A protein surface that mixes greasy side chains, positive charges and exposed backbone poses an awkward chemical problem: a binder must cover the nonpolar parts while replacing the hydrogen bonds to water that the polar parts give up. The site considered here, a patch of helices and loops on bacterial thiamine-phosphate synthase 1, was such a surface.

The target sequence: MNLTIYLITDDKYFKDRDLFNTIEQALQGGVTAVQYRFENKTTRQMYEELVKLRELTRKYNADLVVNDRVDLALAVEADGVHIGKDDLPPEVVRKIVGDKMYIGYTANSLEEVKRAQELPVDYIGFGSIYHTSTKENYKLVGVEALKEAVKISQKPIVCIGGIMPYRVPEVVRAGCRNIAVSSGILGFADVKKAAESIKRAYQETLRMLMLMGKV

The starting binder, a 124-residue nanobody: EVQLVESGGGLVKPGGSLRLSCAASGFTFSDYDMAWFRQAPGKEREFVSAILSSGLTYYADSVKGRFTISRDNAKNSLYLQMNSLRAEDTAVYYCAALHLNTVPTRDQSAWDYWGQGTLVTVSS

Backbone model:
Amino acid sequence: MNLTIYLITDDKYFKDRDLFNTIEQALQGGVTAVQYRFENKTTRQMYEELVKLRELTRKYNADLVVNDRVDLALAVEADGVHIGKDDLPPEVVRKIVGDKMYIGYTANSLEEVKRAQELPVDYIGFGSIYHTSTKENYKLVGVEALKEAVKISQKPIVCIGGIMPYRVPEVVRAGCRNIAVSSGILGFADVKKAAESIKRAYQETLRMLMLMGKV
Amino acid sequence: EVQLVESGGGLVKPGGSLRLSCAASGFTFSDYDMAWFRQAPGKEREFVSAILSSGLTYYADSVKGRFTISRDNAKNSLYLQMNSLRAEDTAVYYCAALHLNTVPTRDQSAWDYWGQGTLVTVSS
Repeated sequence: MNLTIYLITDDKYFKDRDLFNTIEQALQGGVTAVQYRFENKTTRQMYEELVKLRELTRKYNADLVVNDRVDLALAVEADGVHIGKDDLPPEVVRKIVGDKMYIGYTANSLEEVKRAQELPVDYIGFGSIYHTSTKENYKLVGVEALKEAVKISQKPIVCIGGIMPYRVPEVVRAGCRNIAVSSGILGFADVKKAAESIKRAYQETLRMLMLMGKV
Repeated sequence: EVQLVESGGGLVKPGGSLRLSCAASGFTFSDYDMAWFRQAPGKEREFVSAILSSGLTYYADSVKGRFTISRDNAKNSLYLQMNSLRAEDTAVYYCAALHLNTVPTRDQSAWDYWGQGTLVTVSS
């Protein structure tokens, strides 16, 4: 599981762009994992796209995660599946997938992070950290809650919501090592350069933190 | 339950090479940052190198270009290839681990788990 730079797809970024060419640019820019998330596609369309995306992510040694659809995740041998509160319960999803893939779970409060420690999930997506247009109804949790979430969680935290290249240093300094991004990569014309900017901000921030320790 | 076991230390002449290994158990290795520290006689333990769960690597200035850190997540193992060894590299070398939900630094207090160390002696 490597969710360091975690791309989340959204319908609105693919109206005028080829899915696979755009994702390949992001992978070339340093994306380490791709979550396939679309609201306006048939199951057949999603399956056909996921078959190709599985091949593409394998080419770059990147993880493939499927949003919501446990059946599609199994069908394409995804590395993981991501679920929220309105999806199948985590215990049910674990029973279906066994040890074949990891399970991500959405938390929108510190209380939900605490409860998620007892769930059979492998990572916790925590957000929204900043204001975002990616989701219409979202709870803003902020960076101070992120700092607390990483302290209390025994499971990897993935920070999500409104993360742009210039915001990456703040979330890394808060202790988050897995950065989920949608508009902060896909909202740019040059997707490869946007992914490189996220990667650079991440690496430079960690380098500065490593320099603050004594030699 | 958590165990880190170093090996590969020994006596080597200046300019020689050694490869250190650290075998890890009792935790999900891929969720952890890994580091090498060293302690020379009469000195404080100092940072040598780190490799994060992401694969990013960091080196102390004194070893950059001579030492190479690597990890094998399938074997739960950390490595340090040491080339062009110098007398000042003589120390006990320690393997360290830290969960990725924490900020890694070069300060030894930032790291949660430690091995017992392996002695490297560089002497003519």

All structures and binding outcomes were predicted by computation, and none was measured. Residues are numbered sequentially along each chain, not by an antibody scheme. Every mutation lay in one of the nanobody's binding loops, CDR1 to CDR3, and each variant was compared with the current lead, the best design up to that point.

## Variant 1: L52D

This mutation put an acid in place of Leu52 in CDR2, whose contacts were unknown because the starting design could not be placed reliably on the target. The prediction: a worse binder. The variant's placement was also uncertain, leaving no structural explanation.

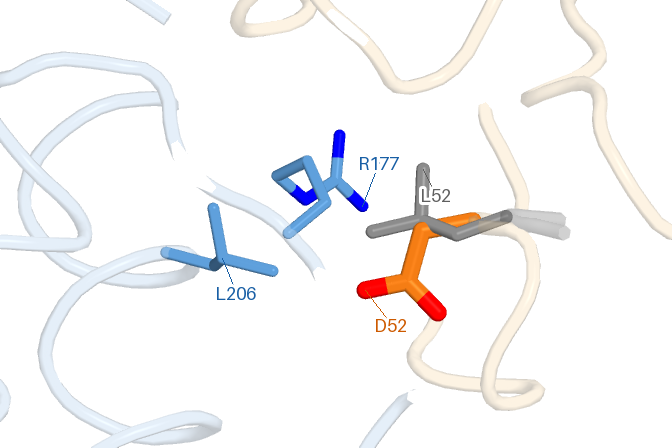
L52D near target Arg177 and Leu206, with the old side chain gray, the new one orange and target residues blue. In every panel, a dashed line is a polar contact in that particular model; only those that persist from model to model count as bonds in the text.

## Variant 2: N101E

In CDR3, Asn101, also without assignable partners, became a longer, negatively charged glutamate. For N101E, the computed verdict was unfavorable. No dependable structure emerged to separate the effects of length and charge.

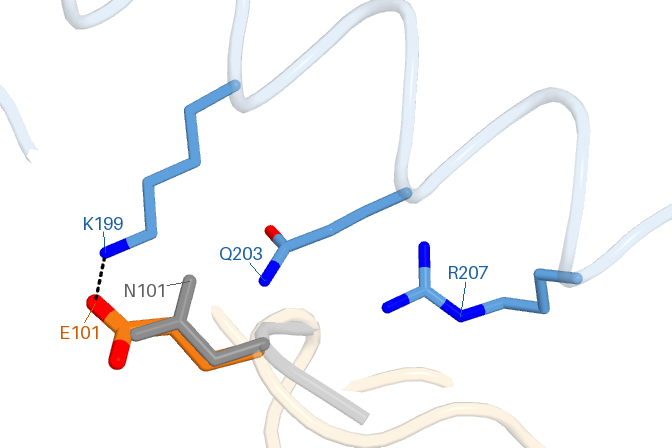
N101E near target Lys199, Gln203 and Arg207, with the old binder laid onto the new pose.

## Variant 3: D33W

Asp33 in CDR1, its contacts likewise unknown, gave way to a bulky tryptophan. The D33W variant showed poorer predicted binding. Lost charge or added bulk could have been responsible, but the model was too uncertain to say.

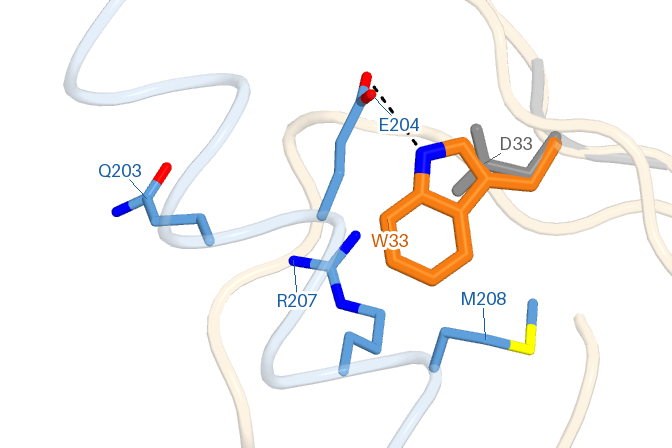
D33W near target Gln203, Glu204, Arg207 and Met208, with the old binder laid onto the new pose.

## Variant 4: N101T

Asn101, still without defined contacts, was exchanged for threonine, which is neutral and polar but branched near the backbone. N101T was predicted to destabilize the complex. The geometry stayed unresolved, though the result suggested that polarity alone was insufficient here.

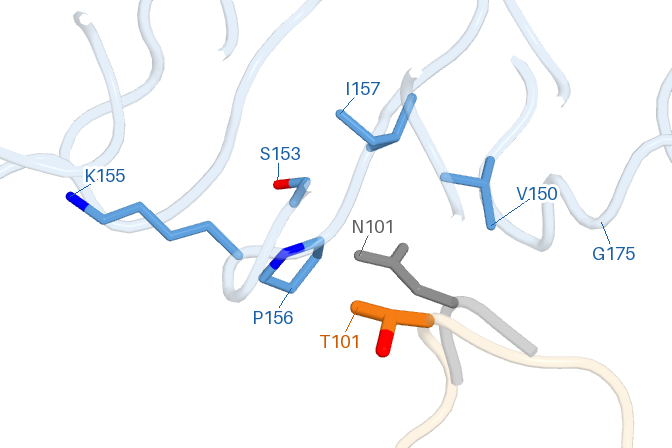
N101T among target Val150, Ser153, Lys155, Pro156 and Ile157.

## Variant 5: D31N

Asp31 in CDR1, with no known partners, became its neutral counterpart, asparagine. Applied to the current lead, D31N favored predicted binding and was carried forward. The complex could now be modelled with confidence, and Asn31 rested against target Pro156. A neutral amide probably cost less to draw out of water beside that nonpolar ring than a carboxylate did.

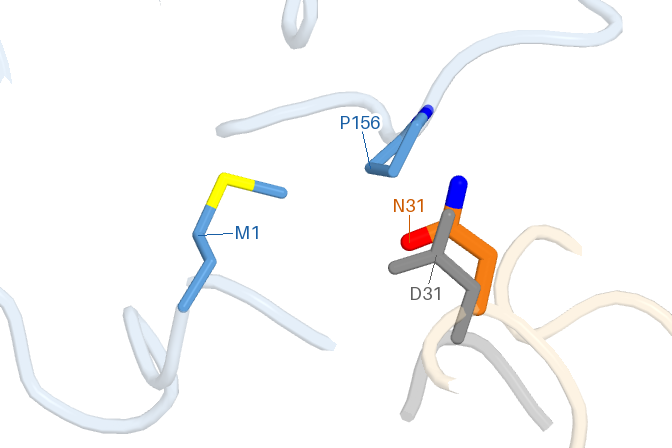
D31N beside target Met1 and Pro156.

## Variant 6: N101Y

Tyrosine replaced Asn101, which in the current lead nestled against target Val150, Pro156 and Ile157 and hydrogen-bonded to the backbone of Ser153, Lys155 and Ile157. The prediction: a far worse binder. The nanobody no longer had a reliable placement. Asparagine's compact amide, both donor and acceptor, seemed to match this stretch of backbone in a way that tyrosine, glutamate and threonine could not.

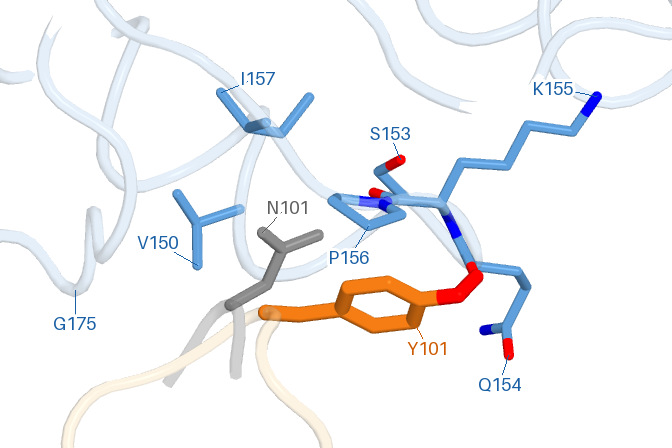
N101Y beside target Val150 and the stretch from Ser153 to Ile157.

## Variant 7: T102S

Thr102 in CDR3 hydrogen-bonded through its backbone to target Arg177, and the change to serine removed just a methyl group. For T102S, the computed verdict was strongly favorable, and the mutation joined the current lead.

Ser102 kept that bond, added a side-chain hydrogen bond to Arg177 and paired backbone to backbone with target Gly175. The binder's Leu52 also came against target Leu206. Losing the methyl probably let the loop settle closer to the surface.

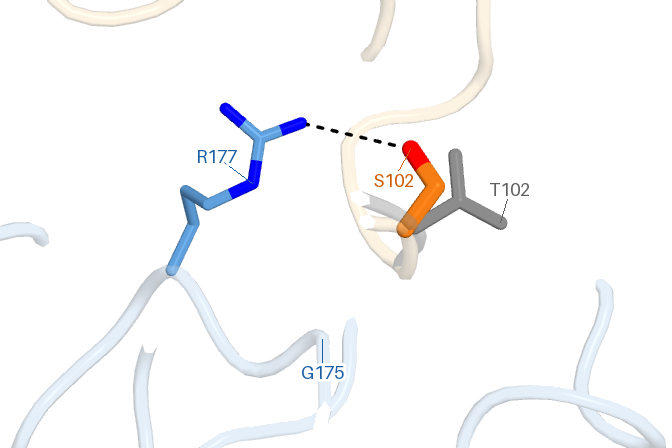
T102S with target Gly175 and Arg177.

## Variant 8: T105G

Thr105 in CDR3, which leaned on target Lys214, was cut back to glycine. The T105G variant showed essentially unchanged predicted binding and was not kept. Gly105 only grazed target Leu209 and Met210, suggesting that the threonine contact had contributed little.

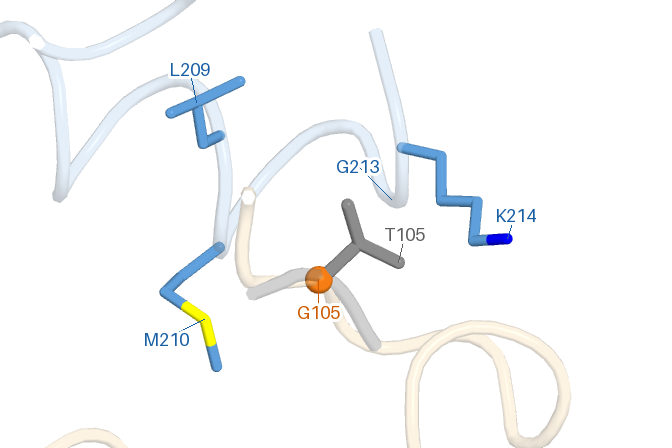
T105G near target Leu209, Met210, Gly213 and Lys214.

## Variant 9: P104V

Valine replaced Pro104, a CDR3 residue seated against target Arg177, Leu206 and Met210. P104V left the modelled complex about as stable as before, and proline stayed. Val104 kept those partners and reached target Leu209, but the binder's Leu52 and Tyr58 left Leu206, and its Leu100 lost a backbone hydrogen bond to Arg177. The gain and losses may have cancelled.

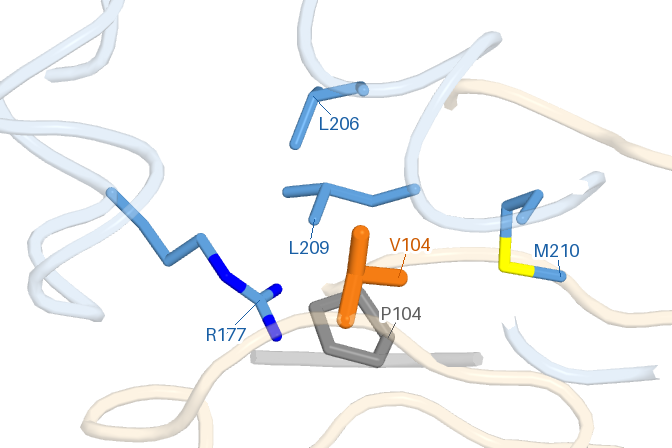
P104V among target Arg177, Leu206, Leu209 and Met210.

## Variant 10: S102Y

Ser102, hydrogen-bonded to target Gly175 and Arg177, became tyrosine. Applied to the current lead, S102Y strongly disfavored predicted binding. Tyr102 reached target Lys151, lying against it and bonding to its backbone, but of the earlier bonds it kept only that from its own backbone to Arg177. The binder's Leu52, Leu100 and Val103 lost contacts too. With serine ahead of both threonine and tyrosine, space here appeared tight.

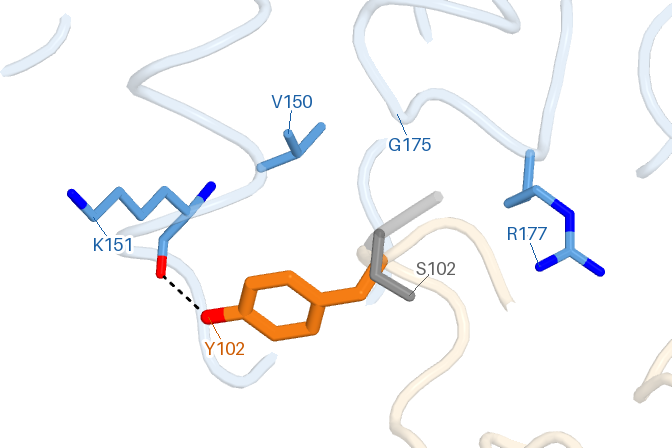
S102Y with target Val150, Lys151, Gly175 and Arg177.

## Variant 11: S54A

Ser54 in CDR2, which only brushed target Thr4, lost its hydroxyl to become alanine. The prediction: a better binder, which became the current lead. Ala54 touched Thr4 just as lightly, so the contacts did not explain the gain. Possibly the hydroxyl had been shielded from water without finding a partner.

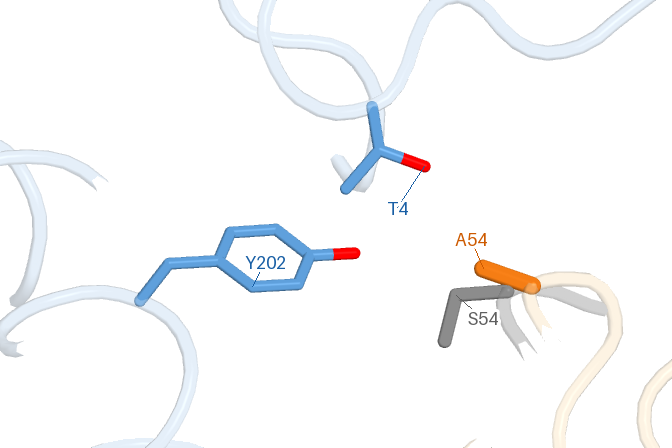
S54A near target Thr4 and Tyr202.

## Variant 12: P104E

Pro104, still against target Arg177, Leu206 and Met210, was changed to glutamate. For P104E, the computed verdict was strongly unfavorable, and no trustworthy binding geometry remained. Despite the nearby arginine, this position apparently needed a compact nonpolar residue, such as proline or valine, to cover the leucine and methionine.

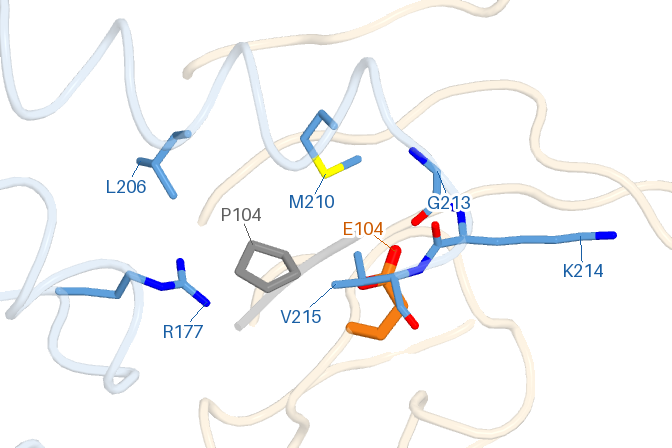
P104E near target Arg177, Leu206 and Met210, with the variant laid onto the earlier design's pose.

## Variant 13: D107R

Asp107 in CDR3 lay against target Lys214, and mutation to arginine reversed its charge. The D107R variant showed about the same predicted binding and was not adopted. Arg107 rested on target Gly213. Elsewhere, binder Asp61 gained a salt bridge to target Lys214, binder Ser102 a side-chain bond to Arg177, and binder Pro104 contact with Leu209. These additions brought no net benefit, and the charge at 107 seemed to matter little.

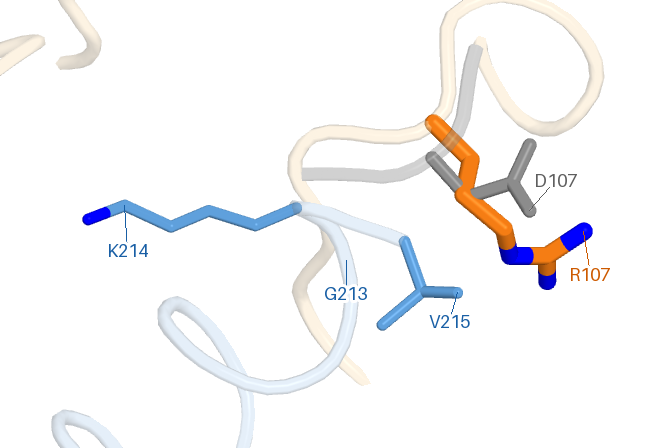
D107R beside target Gly213, Lys214 and Val215.

## Variant 14: D33Q

Neutral glutamine replaced Asp33, which in the current lead formed a salt bridge with target Arg177. D33Q was predicted to destabilize the complex severely. The variant could not be positioned with confidence. Both glutamine and the earlier tryptophan removed the negative charge, pointing to the ion pair as important, although both were also larger than aspartate.

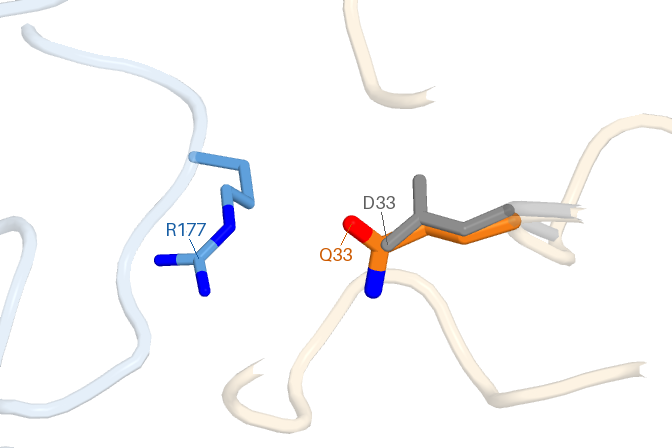
D33Q beside target Arg177.

## Variant 15: V103H

Val103 in CDR3, touching target Arg173 and Leu209, became histidine. Applied to the current lead, V103H heavily disfavored modelled binding. His103 stayed on Arg173 and hydrogen-bonded to its backbone, but left Leu209. The binder also lost the backbone bonds from Leu100 to target Arg177 and from Ser102 to target Gly175, along with Pro104's contact with Leu206. The larger, polar ring probably unseated the loop.

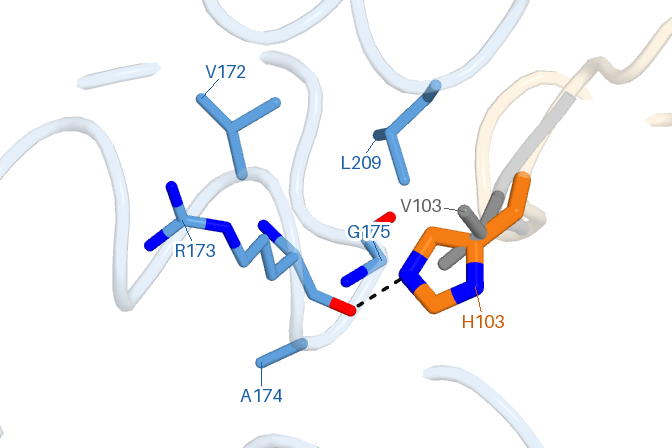
V103H among target Arg173, Gly175 and Leu209.

## Variant 16: Y58H

Tyr58 in CDR2 lay across target Leu206, Arg207 and Met210, and histidine offered a smaller, more polar ring. The prediction: a much worse binder. His58 kept Arg207 and Met210 but lost Leu206. Binder Ala54 pressed closer to target Thr4, while binder Ser102 lost its bond to Gly175. Histidine seemed too small to span this face of the helix.

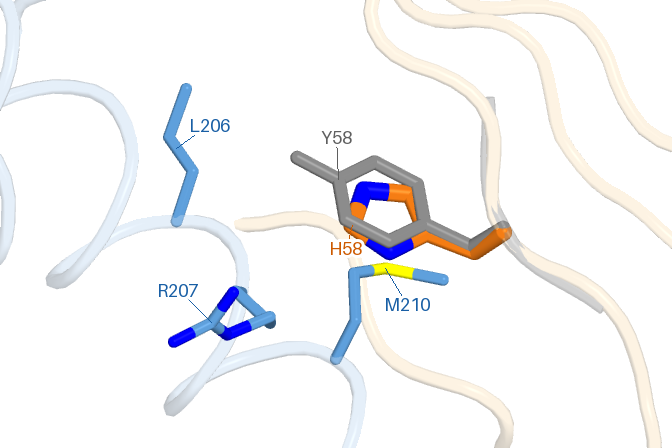
Y58H against target Leu206, Arg207 and Met210.

## Variant 17: Y58V

The same Tyr58, covering target Leu206, Arg207 and Met210, was replaced with nonpolar valine. For Y58V, the computed verdict was strongly unfavorable. Val58 reached only Met210. In the binder, Leu52 gained contact with Met210 and Ser53 bonded to target Arg177 and Tyr202, but Leu100 lost its contact with target Pro156 and its backbone bond to Arg177. Taken with histidine, valine suggested that tyrosine's breadth mattered more than greasiness alone.

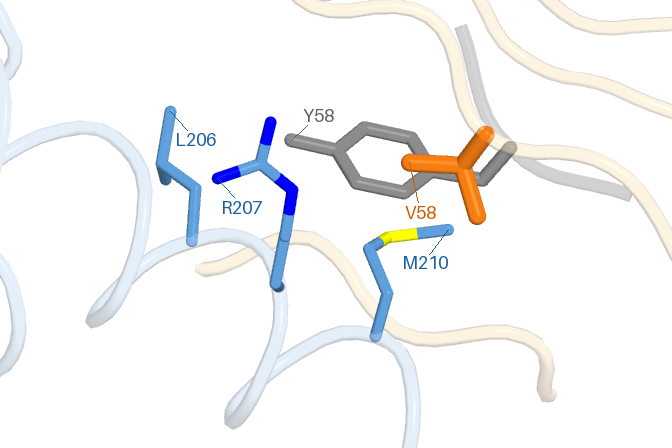
Y58V beside target Leu206, Arg207 and Met210.

## Variant 18: R106S

Serine replaced Arg106 in CDR3, which lay along target Met210 and Gly213 and hydrogen-bonded to the Met210 backbone. R106S left the predicted stability of the complex roughly unchanged, and arginine was retained. Ser106 preserved the hydrogen bond without the packing, so the long, charged side chain appeared dispensable.

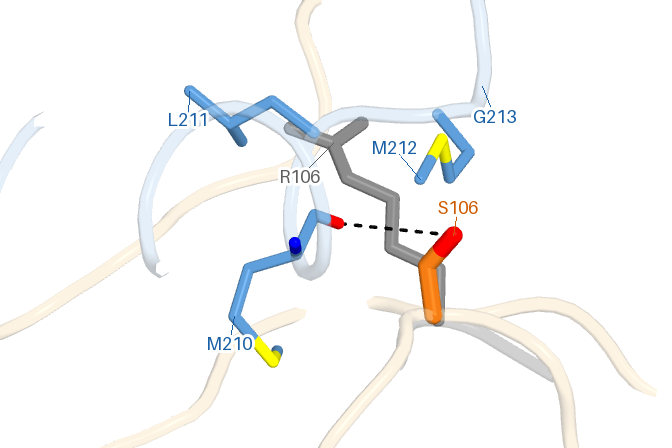
R106S beside the target stretch from Met210 to Gly213.

## The final design and the target's preferences

The best design overall combined D31N, S54A and T102S, and was predicted to bind far better than the start.

Its sequence: EVQLVESGGGLVKPGGSLRLSCAASGFTFSNYDMAWFRQAPGKEREFVSAILSAGLTYYADSVKGRFTISRDNAKNSLYLQMNSLRAEDTAVYYCAALHLNSVPTRDQSAWDYWGQGTLVTVSS

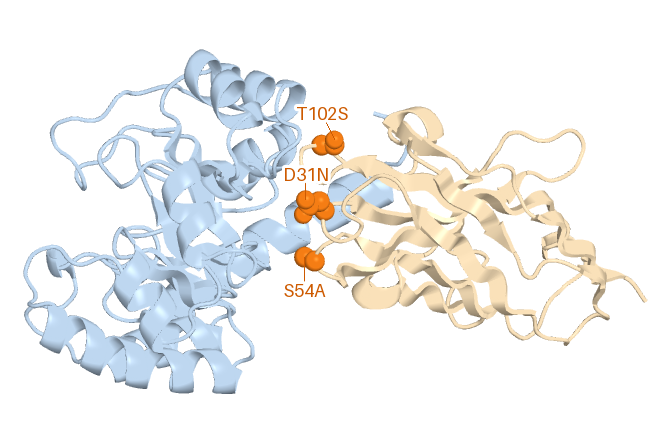
The whole final complex, with the target pale blue, the binder pale orange and the side chains that differ from the start as orange spheres.

The predictions favored a binder organized around target Arg177, with a salt bridge from Asp33 and backbone hydrogen bonds from Leu100 and Ser102. In CDR3, they favored asparagine at 101 to meet the target backbone between Ser153 and Ile157, and a small residue at 102 to approach target Gly175. Serine's side-chain bond was absent from the final model, so its size may have mattered more than its hydroxyl.

For the target helix bearing Leu206, Leu209 and Met210, the models preferred compact nonpolar residues at binder positions 103 and 104 and a broad tyrosine ring at 58, supported by Leu52 and the framework's Phe47. They also preferred neutral asparagine at 31 and alanine at 54, while positions 105 to 107 tolerated the mutations tried.

The predictions argued against removing the acid at 33, replacing the amide at 101, adding bulk at 102 or 103, placing an acid at 52 or 104, or shrinking the side chain at 58. New contacts elsewhere did not outweigh disturbing this closely fitted core.